# Nanobody variants against a putative pterin-4-alpha-carbinolamine dehydratase

The starting design was a 120-residue nanobody that sat against a helix, a loop and neighbouring strands of its target, a putative pterin-4-alpha-carbinolamine dehydratase from Actinomycetes. All structures and binding effects were predicted by computation, and none was measured.

Target sequence: MAELLTDEELTSALTHLPLWRRDGSTIVRSVELASFPQAIQVVNRVAEIAENDDHHPDIDIRWRTLTFVLSTHSAGGLTAKDTALATEIDAVIEAVHPGTTEA

Starting nanobody: EVQLVESGGGLVQPGGSLTLSCAASGFSVSDIGLAWYRQAPGKKRELVAGVDEEDNAAYMDSVKGRFTISRDNAKNSVYLQMNSLRAEDTAVYYCAAWVYDDRGIAKGYWGQGTLVTVSS

Here is the predicted structure of the unmutated complex.
Amino acid sequence: MAELLTDEELTSALTHLPLWRRDGSTIVRSVELASFPQAIQVVNRVAEIAENDDHHPDIDIRWRTLTFVLSTHSAGGLTAKDTALATEIDAVIEAVHPGTTEA
Amino acid sequence: EVQLVESGGGLVQPGGSLTLSCAASGFSVSDIGLAWYRQAPGKKRELVAGVDEEDNAAYMDSVKGRFTISRDNAKNSVYLQMNSLRAEDTAVYYCAAWVYDDRGIAKGYWGQGTLVTVSS
């Protein structure tokens, strides 16, 4: 049974997840991939992770821009499952589309 | 044009102190999260300290109590006060910012780095 993160735990976790932002009881990341097929590749790899974890993101696909929204509905907010999945999603995106720090 | 420029690095003896500065241009530091990272030779870059737009700060365990991150909105700058320095603090220190566009897509910006050497 997952327990809600305290505000302190969430602040610390989000410092390690700078590409994610808090939006109420959720955390959100948007990312633009190089192409639509690349975006779908990310979605497919995230889907496998989510199924194995039994914890799934909301995914919005707009052409080559993905938006991931994470929360734990059964807990009514954010739990360690959300921050763990965010970390895994970041790793998938980096593997598929290695980021640069510049435009 | 977004830029981050670090300064304040140098050679210091163990137990000493340094203040690192990061001057930002092209965006306001008051609206975003900012962080200091460091990278020692042969090691991965690691998060040292971060501060959010509401001045909540988080620190890696090894620097907690010795380092303080702060923001000066009037000078559009972020600082890292480093006290009780140890040899293991030797690294290149980088200032980083993540700026979000209207779609929520984050773009990361990094400074050039400033070298801190802690040696007898």

Residues are numbered sequentially along each chain, without an antibody numbering scheme. The binder's third complementarity-determining region (CDR3) supplied most of the interface. Its Trp98 lay against target Pro18 and Leu19, Tyr100 hydrogen-bonded to the backbone of target Pro18, and Ala106 rested on target Leu19. Binder Arg103 formed a salt bridge with target Glu32 and a backbone hydrogen bond to Ser30, while Ile105 covered target Ser30, Val31 and Glu32. Framework Leu47 met target Thr15 and His16.

1. The first candidate carried lysine in place of Gly33, a CDR1 residue with no stable target contact. Predicted affinity increased greatly, and this became the working design. Lys33 lay against target Pro18 and hydrogen-bonded to the backbone of Trp20. Its long side chain probably bridged a gap, bringing an amino group to an exposed carbonyl.

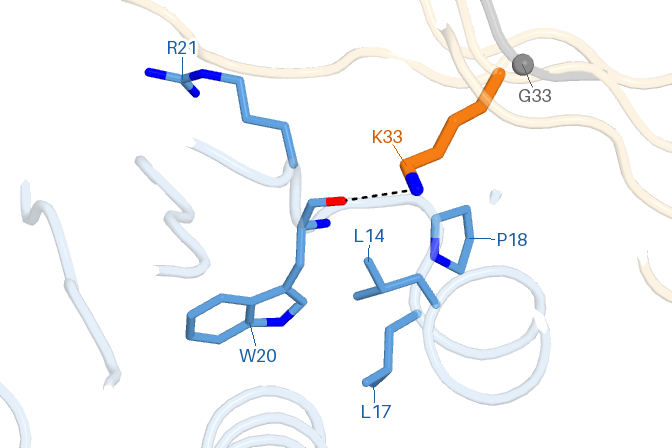
Lysine (orange) in place of Gly33 (gray), with target Leu14, Leu17, Pro18, Trp20 and Arg21 (blue). The close-ups each come from a single predicted structure, whose polar contacts are dashed; the text follows the consensus of the predictions, so the two can differ.

2. Serine in place of Gly50 and asparagine in place of Asp52, both in CDR2, were combined with phenylalanine in place of Gly104 in CDR3. The original residues grazed target Thr15, Thr11 and Ser30, respectively. The modelled interface deteriorated, and the mutations were dropped. Phe104 reached target Arg21, but binder Ala58 lost contact with target Thr11 and Ser12, as did Ile105 with target Val31. The binder may have shifted, although no single mutation could be blamed.

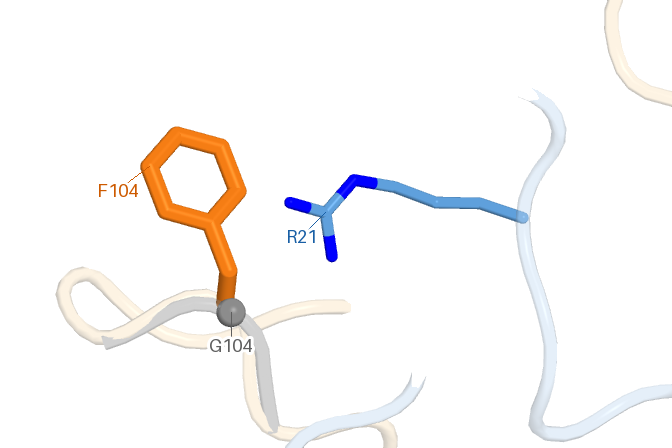
Phenylalanine in place of Gly104, with target Arg21.

3. This candidate had glutamate in place of Lys33, aspartate in place of Gly50 and isoleucine in place of Trp98. Lys33 and Trp98 had engaged the target loop from Pro18 to Trp20, and Gly50 had brushed target Thr15. Predicted affinity decreased sharply, leaving the working design unchanged. The candidate could not be placed reliably on the target. Loss of the lysine's hydrogen-bond donor and of the aromatic ring may both have contributed.

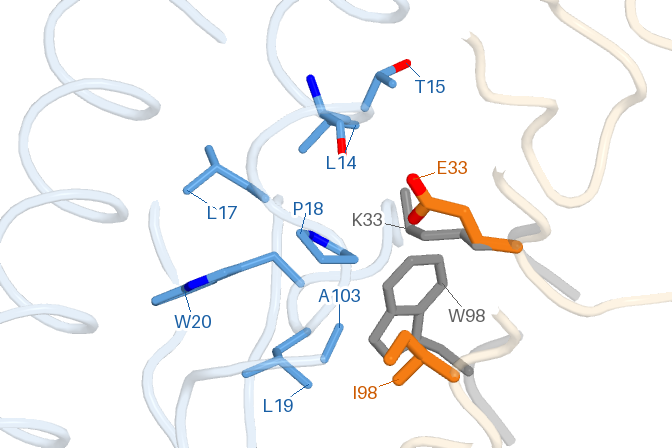
Glutamate in place of Lys33 and isoleucine in place of Trp98, overlaid on the working design's pose, with target residues including Pro18, Leu19 and Trp20.

4. Aspartate was introduced in place of Gly104, which lightly touched target Ser30. Predicted affinity was essentially unchanged, and glycine was retained. Asp104 formed a salt bridge with target Arg21, whose benefit may have been offset by the cost of removing water from the charges.

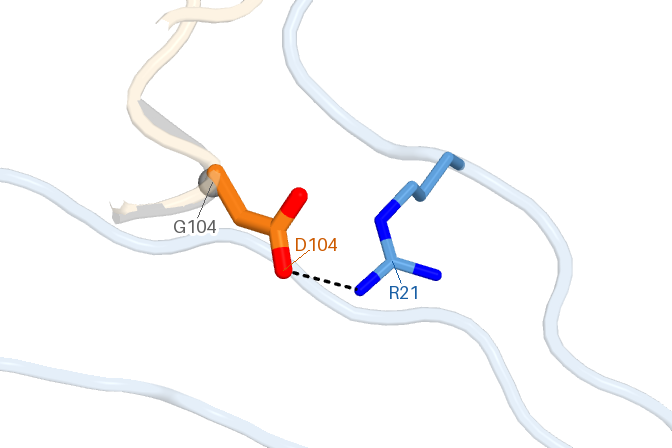
Aspartate in place of Gly104, with target Arg21.

5. Aspartate in place of Glu53 shortened a CDR2 side chain in marginal contact with target Arg21. The modelled interface was about as good as before, and the mutation was not kept. Asp53 had no persistent partner, suggesting that the original contact contributed little.

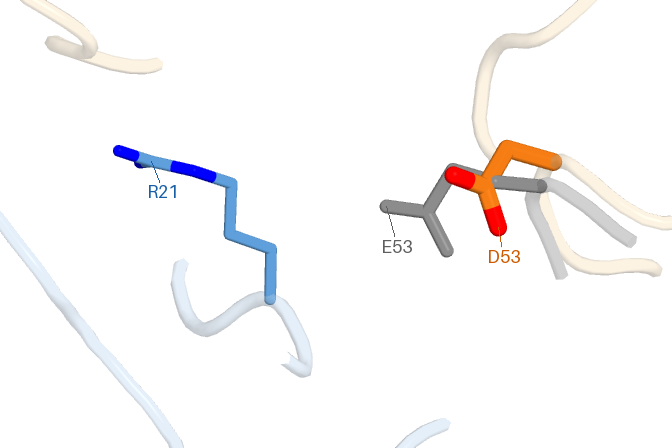
Aspartate in place of Glu53, with target Arg21.

6. Leucine was tested in place of Trp98, which lay against target Pro18 and Leu19. A large decrease in predicted affinity followed, so tryptophan stayed. No dependable binding arrangement emerged. Although hydrophobic, leucine probably lacked the broad, flat face that suited this loop.

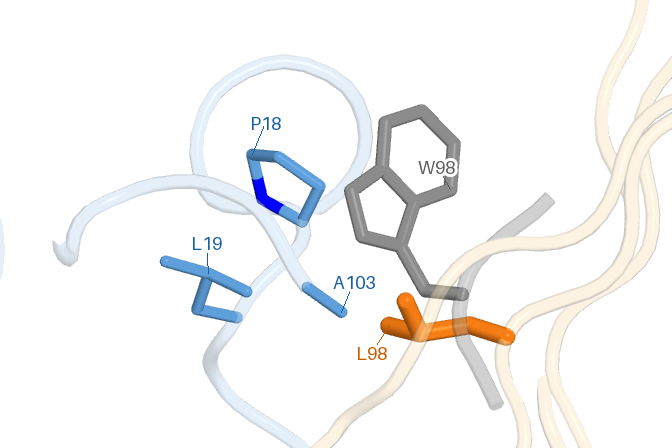
Leucine in place of Trp98, with target Pro18, Leu19 and Ala103.

7. Phenylalanine in place of Trp98 altered the same contact with target Pro18 and Leu19. Predicted affinity held roughly steady, and the working design kept tryptophan. Phe98 still rested on Pro18, though no longer on Leu19. Together with the leucine result, this suggested that the important feature was an aromatic ring against proline, a commonly favourable pairing.

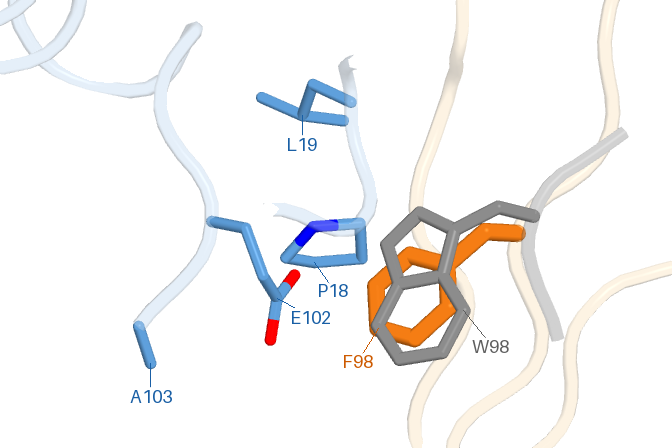
Phenylalanine in place of Trp98, with target Pro18, Leu19, Glu102 and Ala103.

8. This candidate carried tyrosine in place of Gly108, a CDR3 residue that just reached target Ala103. The modelled interface deteriorated markedly, and the mutation was discarded. Tyr108 lay against target Glu102 and Ala103, while binder Ala106 lost its contact with target Leu19. Fitting a rigid ring beside the target's C-terminal tail may have displaced part of CDR3.

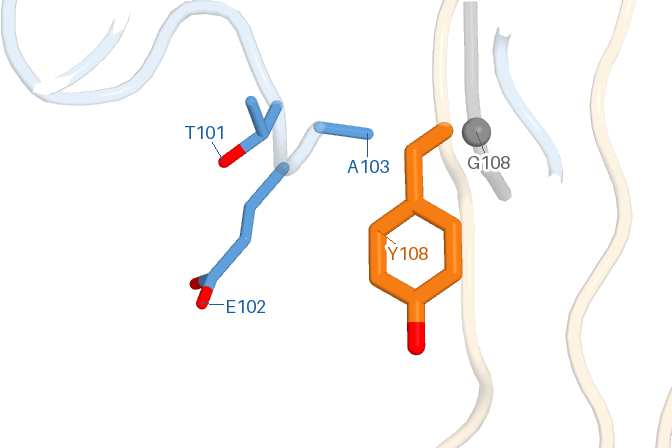
Tyrosine in place of Gly108, with target Thr101, Glu102 and Ala103.

9. Aspartate was put in place of Asn56, which rested on target Thr11 from CDR2. No appreciable change in predicted affinity resulted, and asparagine remained. Asp56 only skimmed Thr11, so close contact there appeared dispensable.

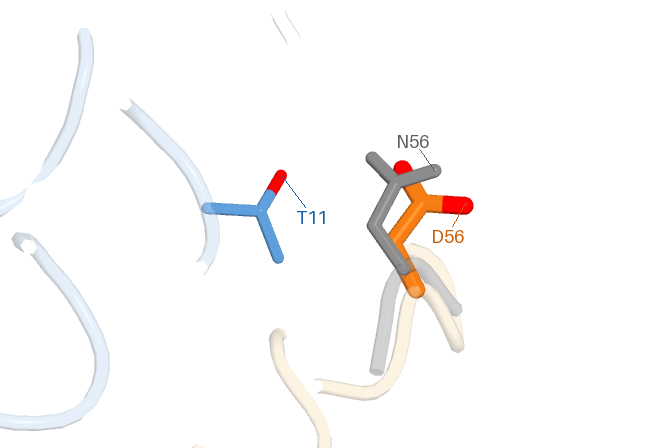
Aspartate in place of Asn56, with target Thr11.

10. Serine in place of Arg103, phenylalanine in place of Ala106 and glutamate in place of Gly108 were introduced together. The original residues had, respectively, paired with target Glu32, rested on Leu19 and grazed Ala103. Predicted affinity decreased steeply, and none of the mutations was kept. The binder's position on the target became uncertain. A lost salt bridge, crowding at target Leu19 and repulsion from target Glu102 were plausible causes that could not be separated.

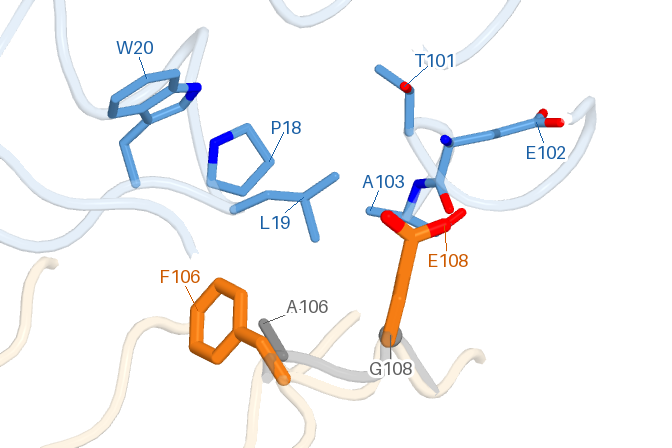
Glutamate in place of Gly108 and phenylalanine in place of Ala106, overlaid on the working design's pose, with target Pro18 to Trp20 and Thr101 to Ala103.

11. Phenylalanine in place of Tyr100 removed the hydroxyl from a ring that, in the working design, lay against target Arg21. The modelled interface improved, and the mutation was carried forward. Phe100 contacted both Leu19 and Arg21 of the target. Binder Lys33 gained a hydrogen bond to the backbone of target Leu17, and the Arg103 backbone regained one to target Ser30. The less polar ring probably settled more easily beside Leu19.

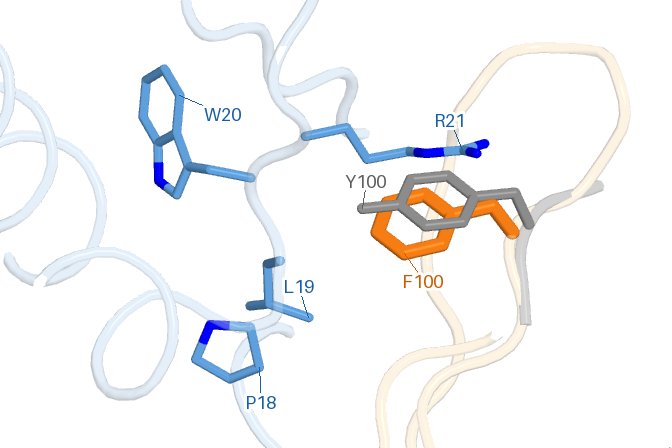
Phenylalanine in place of Tyr100, with target Pro18, Leu19, Trp20 and Arg21.

12. This candidate combined arginine in place of Asn56, isoleucine in place of Val99 and glycine in place of Ala106. Asn56 had contacted target Thr11 and Ala106 target Leu19, whereas Val99 had no regular partner. Predicted affinity increased, and all three mutations entered the working design. Arg56 lay against target Arg22 despite their like charges, Ile99 stayed out of steady contact, and Gly106 brushed target Leu19, Ser30 and Thr100. A Lys33 hydrogen bond moved from the backbone of target Leu17 to that of Pro18. Binder Glu53 lost a salt bridge to target Arg21, and Arg103 its bond to target Ser30. These contacts did not explain the gain.

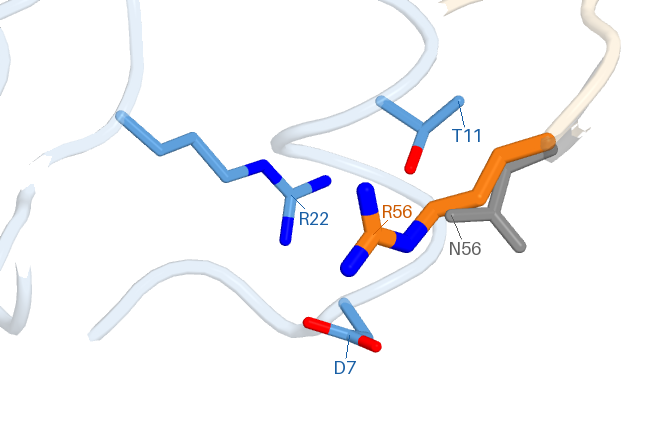
Arginine in place of Asn56, with target Asp7, Thr11 and Arg22.

13. Asparagine in place of Asp52, asparagine in place of Arg56 and isoleucine in place of Ala57 were combined in CDR2. Asp52 had lacked a stable contact, Arg56 had adjoined target Arg22, and Ala57 had grazed target Thr11. The modelled interface fared about the same, and the working design stood. Asn52 remained unengaged, Asn56 and Ile57 lightly touched Thr11, and binder Ala58 gained contact with target Thr15. Arg56 therefore seemed inessential, although compensation by the other mutations was possible.

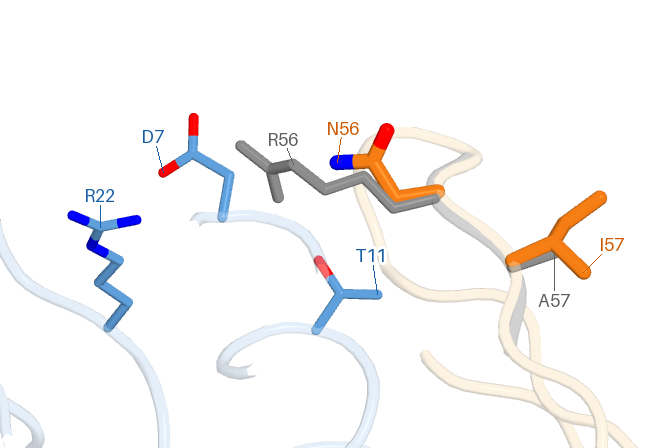
Asparagine in place of Arg56 and isoleucine in place of Ala57, with target Asp7, Thr11 and Arg22.

14. Serine was tested in place of Tyr109, which leaned on the target's terminal Ala103. Predicted affinity stayed level, and tyrosine was retained. Ser109 made no lasting contact, implying that this ring's contact with the tail mattered little.

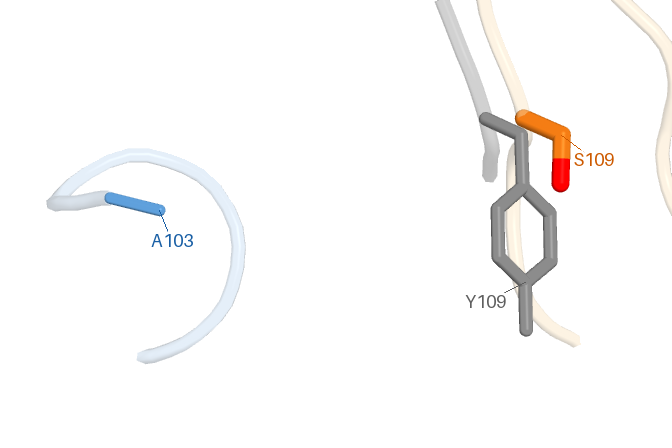
Serine in place of Tyr109, with target Ala103.

15. Arginine was introduced in place of Gly108, whose backbone now hydrogen-bonded to that of target Thr101. The modelled interface neither improved nor deteriorated appreciably, so glycine stayed. Arg108 lay along target Glu102 and formed a salt bridge with it. Flexibility and complementary charge may have balanced the cost of adding a side chain here.

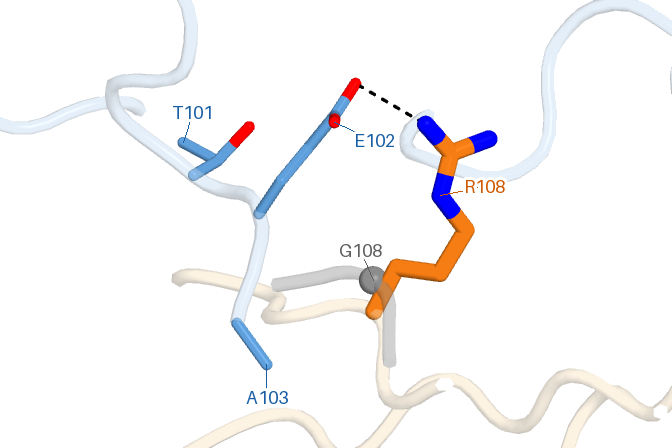
Arginine in place of Gly108, with target Thr101, Glu102 and Ala103.

16. This candidate had lysine in place of Arg56, alanine in place of Gly104 and leucine in place of Gly108. Arg56 had contacted target Arg22, Gly104 had skimmed target Arg21 and Ser30, and Gly108 had bonded to target Thr101. Predicted affinity decreased greatly, and the candidate was set aside. Lys56 grazed target Thr11, Ala104 kept the same faint contacts, and Leu108 made backbone hydrogen bonds with target Thr101 and Ala103. Binder Lys107 gained a bond to the backbone of target Thr100, but Leu47 lost target His16, and Ala58 exchanged target Ser12 for Thr15. Closer engagement of the tail may have disturbed the fit on the helix, though the mutations were not tested singly.

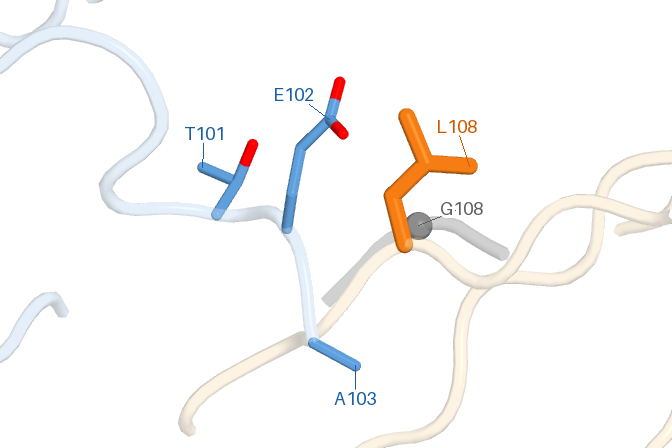
Leucine in place of Gly108, with target Thr101, Glu102 and Ala103.

Candidate 12 was the best design overall, differing from the start by Lys33, Arg56, Ile99, Phe100 and Gly106. Its interface was modelled with confidence, and its predicted affinity was far above that of the starting design.

Final nanobody: EVQLVESGGGLVQPGGSLTLSCAASGFSVSDIKLAWYRQAPGKKRELVAGVDEEDRAAYMDSVKGRFTISRDNAKNSVYLQMNSLRAEDTAVYYCAAWIFDDRGIGKGYWGQGTLVTVSS

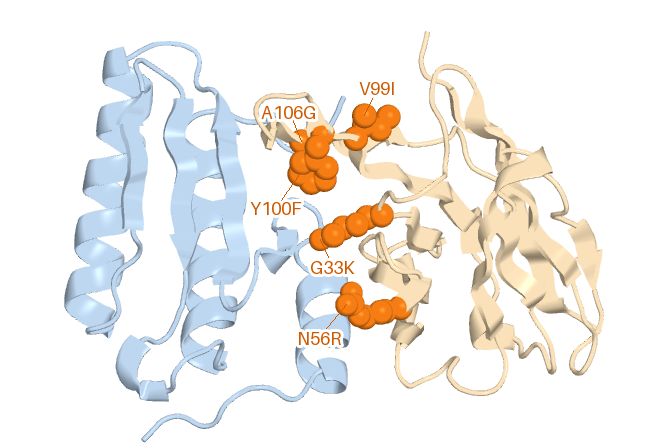
The final complex, with the target pale blue, the binder pale orange and side chains that differ from the start as orange spheres.

The predictions favoured a binder centred on the target stretch from Pro18 to Arg21. This called for lysine at binder position 33 to reach the backbone, an aromatic ring at 98 against Pro18, and phenylalanine over tyrosine at 100 beside Leu19 and Arg21. Binder Leu47 and Ala58 on the helix, and Arg103 and Ile105 near target Glu32, flanked this core, although none was varied alone. Added salt bridges at the edge brought no predicted gain. Small residues at 104 and 106 and glycine at 108 were the safest choices, with aspartate tolerated at 104 and arginine at 108. The models argued against leucine at 98 and tyrosine at 108 and, less certainly because other mutations accompanied them, against glutamate at 33, isoleucine at 98, phenylalanine at 104 or 106, and leucine or glutamate at 108.